# Side chains at the interface of a minibinder and a RidA family protein

A glycine, a residue that helices usually avoid, sat within a helix at the binding site of the target, a RidA family protein. An aspartate lay a turn before it, and alanines and a glutamine followed. Facing this helix and the nearby loops were the four strands of a 63-residue minibinder.

Target sequence: MRQNIGGTSKWESVVGYSRAVRLGQQVFVAGTTATVEGEVVHVGDAAQQTRVILDIIGAALAQAGATLNDVVRTRIYVTDISRWEEVGRVHGEVFGEVRPATSMVQVAALIDPRLLVEIEADAVVPEQR

Starting binder sequence: SIIEEIIRKAEKLDGFPVDSYKAVFVRLANGDHRLFVVATFEDGKDTIWVADSNGEISLLLSW

All structures and binding effects described here were computed, and none was measured in an experiment. Each mutant carried one substitution in the running best, and that substitution was carried forward only if predicted binding improved.

## Around the end of the target helix and the binder's C terminus

One would have expected the D46S mutant to bind about as tightly as the running best, then still the starting design. On the binder's third strand, D46 had only grazed target Q63, and serine made no lasting contact. Removing the charge and shortening the side chain apparently mattered little where so little contact existed.

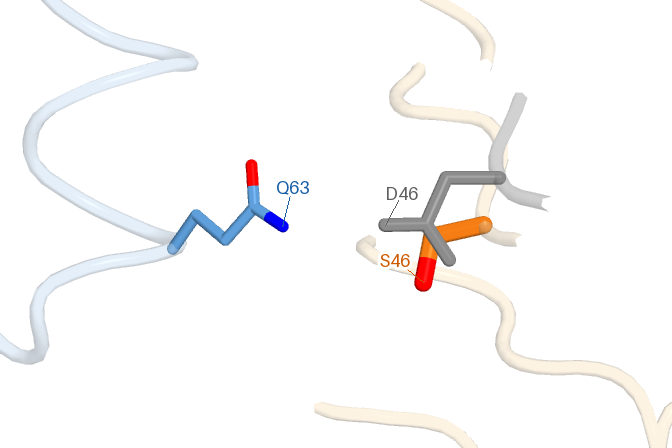
D46S near target Q63, with the old side chain in gray, the new one in orange and the target in blue. These views use one predicted model apiece and draw its polar contacts as dashes; some don't hold up in repeat predictions, and the text doesn't count them.

For W63N, the model predicted greatly improved binding, and this mutant became the running best. The binder's terminal tryptophan had rested on target loop residues G6 and G7. Asparagine only brushed those glycines and target T8, while binder S62 gained a hydrogen bond to target E37. A glycine-rich loop offers mostly polar backbone, so a small amide may have suited it better than a bulky indole.

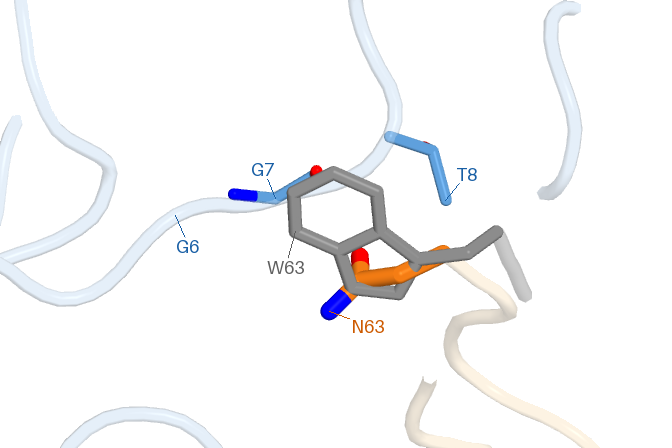
W63N beside target loop residues G6, G7 and T8.

With V24I, predicted binding went down. Valine and isoleucine both lay against target A62 from the binder's first strand, so the contacts did not explain the loss. One possibility was that valine already filled the available space, leaving little room for another carbon.

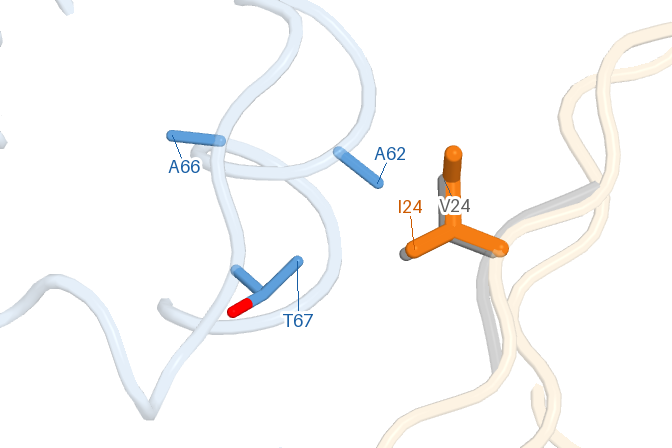
V24I with target A62, A66 and T67.

Computed affinity after D46Q stood above that of the running best, and the substitution was kept. Where aspartate had scarcely reached target Q63, glutamine formed a hydrogen bond to it. Binder R34, V38 and L60 also gained packing against target D55, A62 and A59, respectively, although binder S62 lost its hydrogen bonds to target E37. Since serine had removed the same charge without benefit, the reach of glutamine's amide was the likelier explanation.

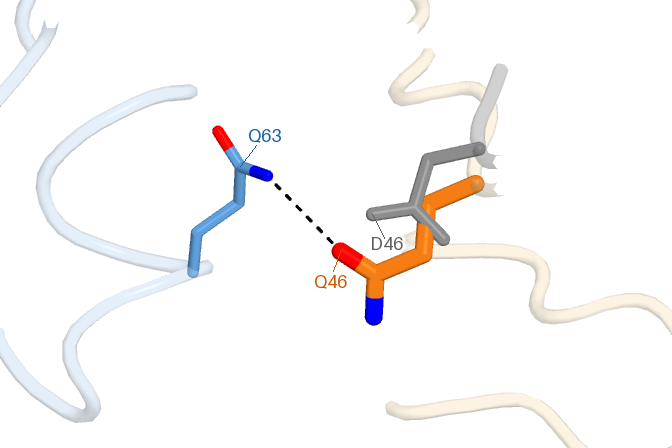
D46Q opposite target Q63.

## The binder's first hairpin

In the model, the A29N mutant's binding fell far short of the running best. Binder A29, in the loop joining the first two strands, had made backbone-to-backbone hydrogen bonds with target E93 and V94 while nestling against G96 and E97. Asparagine kept that packing but bonded to the target backbone at E93 and G96 instead, and binder N30 lost its backbone bond to target E93. The larger side chain probably disturbed the close pairing of the two backbones, and new packing elsewhere did not compensate.

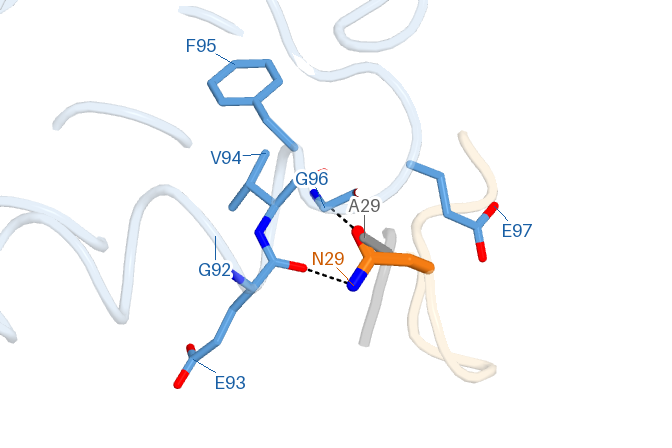
A29N against the target segment from G92 to E97.

One would have expected the L28W mutant to bind far more weakly than the running best. At the end of the binder's first strand, leucine had contacted target V94. Tryptophan touched target E93 as well, but binder F36 lost its packing against target L68. The indole may have been too large to fit without shifting its neighbors.

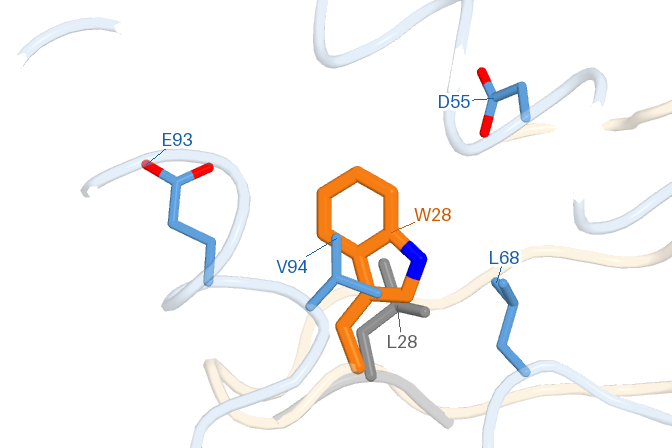
L28W among target D55, L68, E93 and V94.

The model's output for F36V was severely impaired binding. From the binder's second strand, phenylalanine had covered target D55, G58, A59, A62 and L68. The valine mutant could not be placed reliably on the target, so its contacts were unknown. A helical glycine such as target G58 leaves a shallow hollow that a flat ring can cover, and valine was presumably too short to do so.

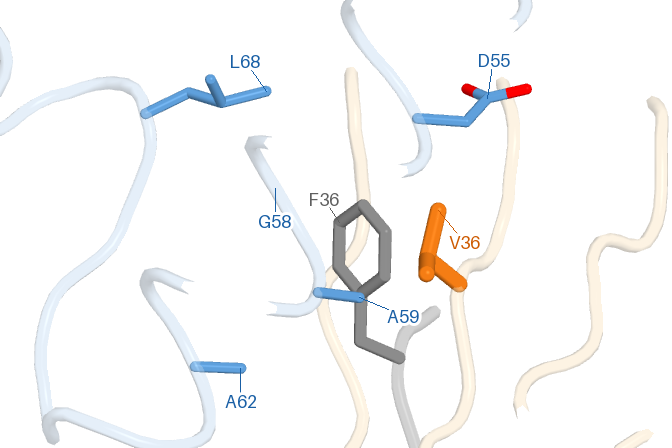
F36V with target D55, G58, A59, A62 and L68.

## The fourth strand and the target's loops

With S62I, predicted binding stayed about where it was. Binder S62 had shared a backbone-to-backbone hydrogen bond with target T8, whereas isoleucine packed against that threonine without the bond. Threonine carries a methyl group as well as a hydroxyl, so a nonpolar contact may have roughly repaid the polar one.

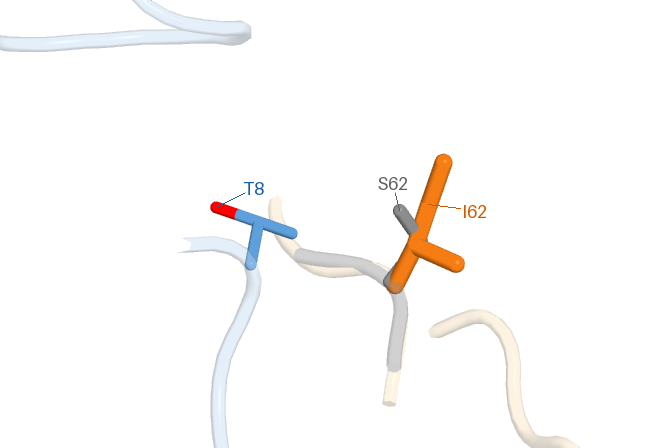
S62I next to target T8.

Modelled affinity after S62V stood roughly level with that of the running best. Valine preserved the backbone bond to target T8 and also packed against it, while binder N63 gained contact with target G6. The added packing brought no clear benefit, suggesting that the side chain at binder position 62 contributed little.

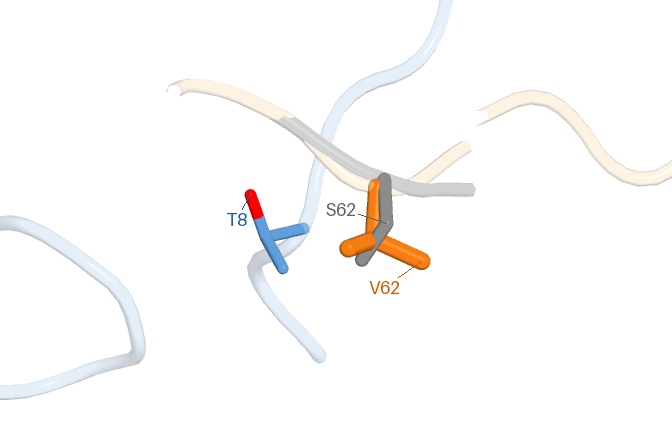
S62V next to target T8.

The L60V mutant's predicted binding paralleled that of the running best. Binder L60 had leaned on target D55, I56 and A59, which the shorter valine only skimmed. Binder R34 also lost packing against target D55, while binder N63 gained some against target G6. Close contact from this leucine seemed dispensable, although shortening it offered no advantage.

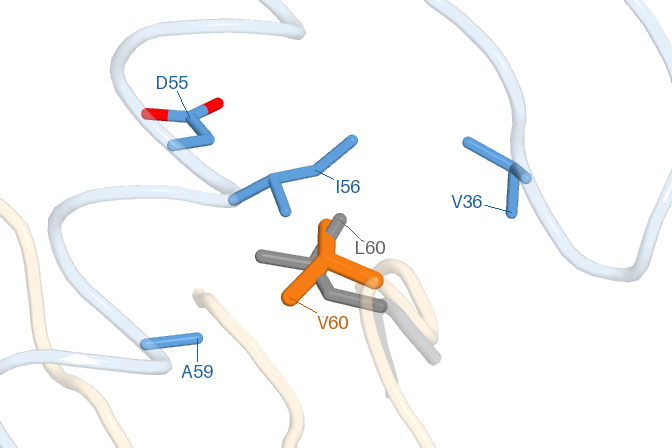
L60V with target V36, D55, I56 and A59.

One would have expected the L13R mutant to bind more tightly than the running best, which it therefore replaced. On the binder's helix, leucine had made no persistent contact with the target. Arginine formed a salt bridge with target E37, the loop glutamate that binder S62 had earlier engaged and then released. Its length and positive charge probably allowed it to add an interaction without disturbing the strands.

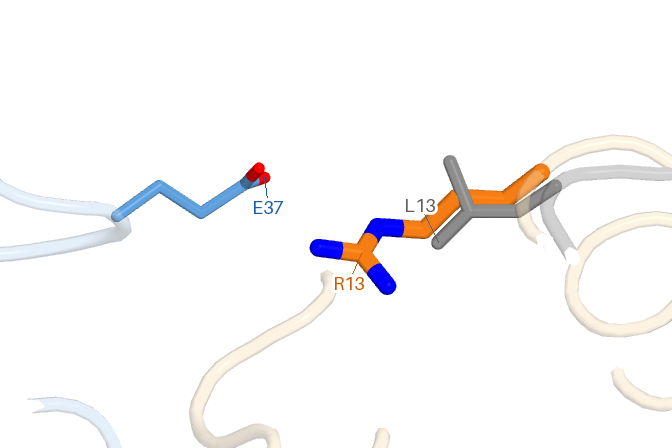
L13R and target loop residue E37.

## The target's helical face and the hairpin loop

For I48F, the model returned essentially unaltered binding. On the binder's third strand, phenylalanine lay against target A59 and Q63, as isoleucine had. Binder K22 moved its hydrogen bond from the backbone of target A62 to that of Q63, and binder A29 gained contact with target F95, while binder V26 and R34 lost some packing. The ring seemed to be accommodated through small changes that balanced out.

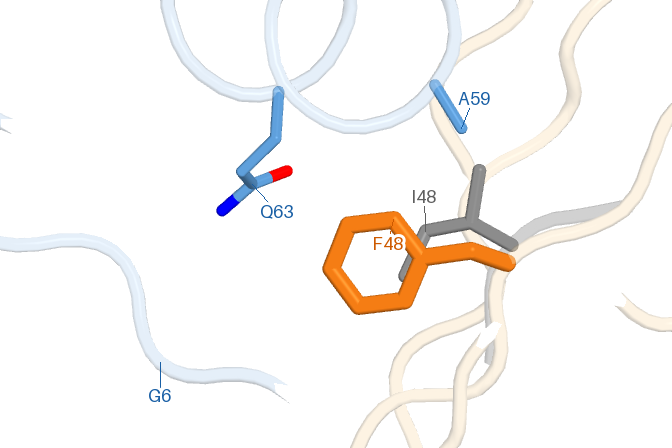
I48F with target G6, A59 and Q63.

With F36Y, computed binding declined. Tyrosine made a hydrogen bond to target D55 and covered target G58, A59 and A62, but it lacked phenylalanine's contact with target L68. Binder V26 lost its contact with that leucine too. Making room for the hydroxyl may have displaced the ring, costing more in hydrophobic packing than the new bond returned.

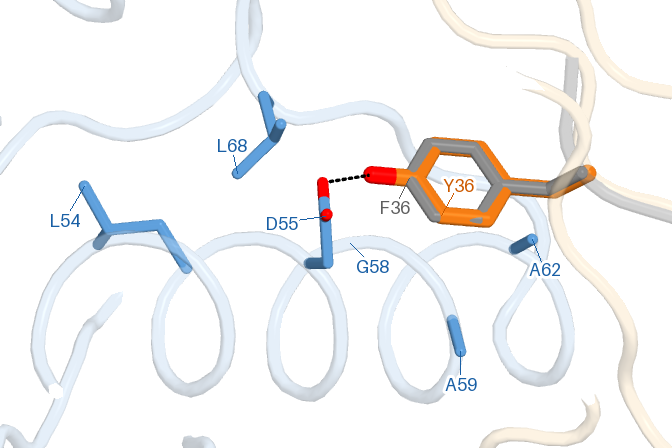
F36Y among target L54, D55, G58, A59, A62 and L68.

Predicted affinity after A29K stood far below that of the running best. Lysine kept the backbone bond to target E93 and lay against that residue, but gave up alanine's bond to target V94 and its packing with G96 and E97. Binder N30 lost its hold on target E93, and binder R34 came near the similarly charged target R51. Despite the nearby glutamates, lysine formed no salt bridge. As with asparagine, the likely problem was a side chain too large for the close approach of the backbones.

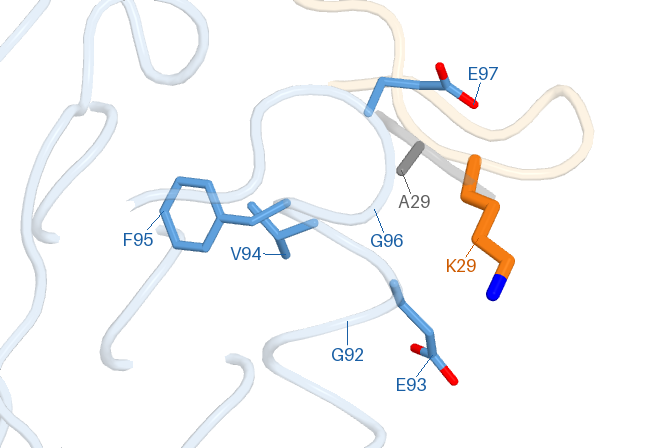
A29K against the target segment from G92 to E97.

## The two flanks of the interface

In the model, the S62Q mutant's binding roughly matched that of the running best. By this stage binder S62 made two kinds of hydrogen bond to target T8, both through its own backbone, and glutamine retained them. Binder L61 gained contact with target R19. Interactions made through the main chain could explain why a longer polar side chain changed so little.

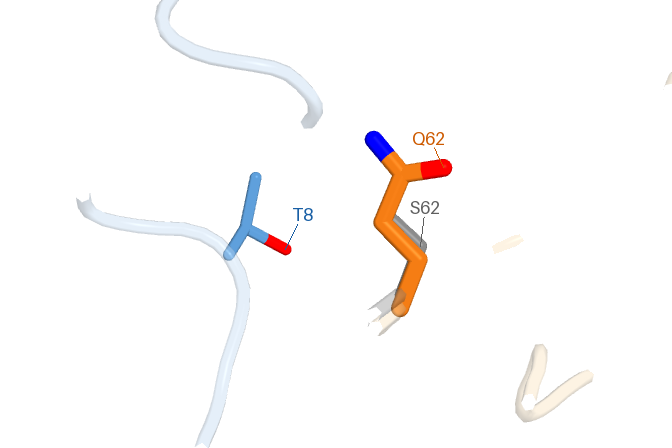
S62Q beside target T8.

One would have expected the L61R mutant to bind more weakly than the running best. On the binder's fourth strand, leucine had fitted against the nonpolar target residues I56, A59 and A60. Arginine instead contacted target G7 and T8 and hydrogen bonded to target Q63, with its charge close to target R19. Several contacts shifted elsewhere. Abandoning the hydrophobic patch and bringing two positive charges together probably outweighed the gains.

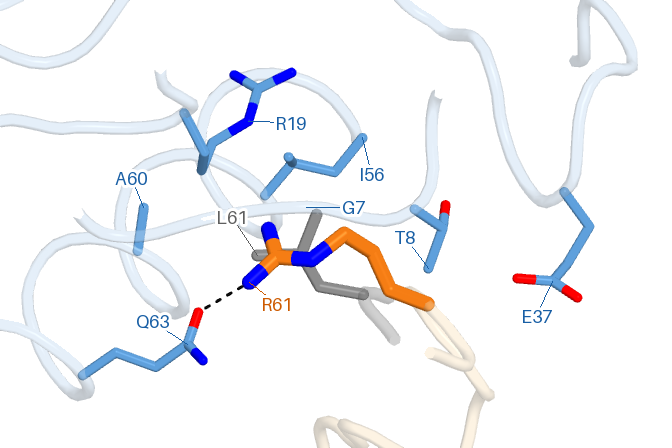
L61R with target G7, T8, R19, E37, I56, A60 and Q63.

The model's output for S62V, now made in the design containing R13, was again little change in binding. Valine kept serine's backbone hydrogen bonds to target T8, while binder N63 lost contact with target G7. This fitted the view that binder position 62 was largely indifferent to the polarity of its side chain.

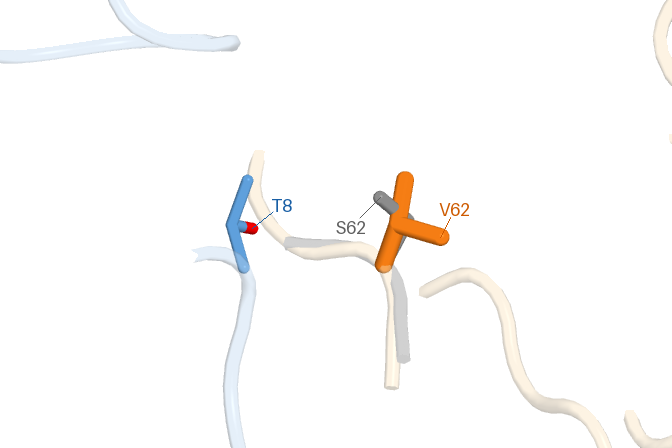
S62V shown with target T8.

With N30H, predicted binding dropped. In the binder's hairpin loop, asparagine had rested on target E93 and shared a backbone hydrogen bond with it. Histidine made only glancing contact with target G92, E93 and E97. Binder A29 lost its backbone bond to target V94, binder V24 and V26 lost packing against target T67 and L68, and binder R34 approached target R51. Asparagine readily adopts the conformations found in tight turns, so it may have helped shape this loop.

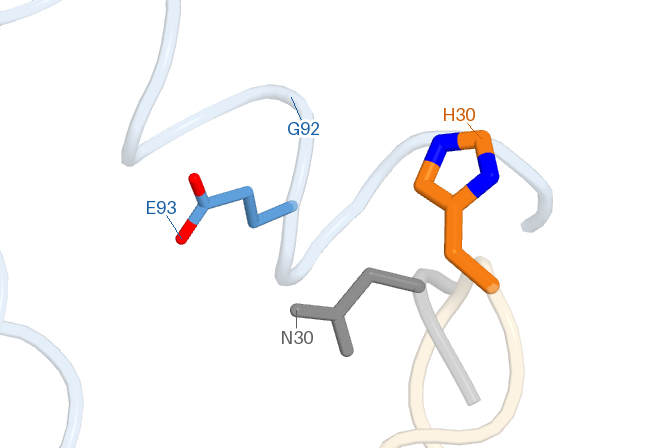
N30H near target G92 and E93.

## The interface as a whole

The best design combined W63N, D46Q and L13R, and was predicted to bind far better than the starting design, with a confidently modelled interface.

Final binder sequence: SIIEEIIRKAEKRDGFPVDSYKAVFVRLANGDHRLFVVATFEDGKQTIWVADSNGEISLLLSN

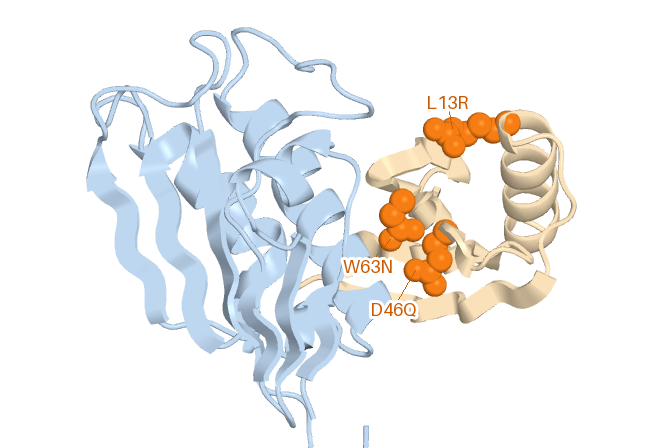
The whole final complex, with the target in pale blue, the binder in pale orange and the substituted binder side chains R13, Q46 and N63 as orange spheres.

At the center of the site, the predictions favored phenylalanine at binder position 36, lying across target G58 and reaching L68. Tyrosine fared worse there and valine far worse. Around it they favored aliphatic residues of modest size: valine over isoleucine at binder position 24, leucine over tryptophan at 28, and leucine over arginine at 61, where a positive charge came close to target R19. Binder R34 formed a salt bridge with target D55, but no substitution tested its contribution.

In the hairpin loop, the predictions favored a small alanine at binder position 29 and asparagine at 30, which together paired their backbone with target E93 and V94. Each larger replacement tried there lowered predicted binding, even a lysine whose charge complemented the nearby glutamates.

At the edges, the predictions favored polar side chains matched to their partners: arginine at binder position 13 for target E37, glutamine at 46 for target Q63, and asparagine in place of tryptophan at 63 beside target G6 and G7. Binder positions 48, 60 and 62 tolerated the substitutions tried. Overall, the predictions favored adding polar contacts at the rim while avoiding extra bulk in the hairpin, loss of the central ring and the close approach of like charges.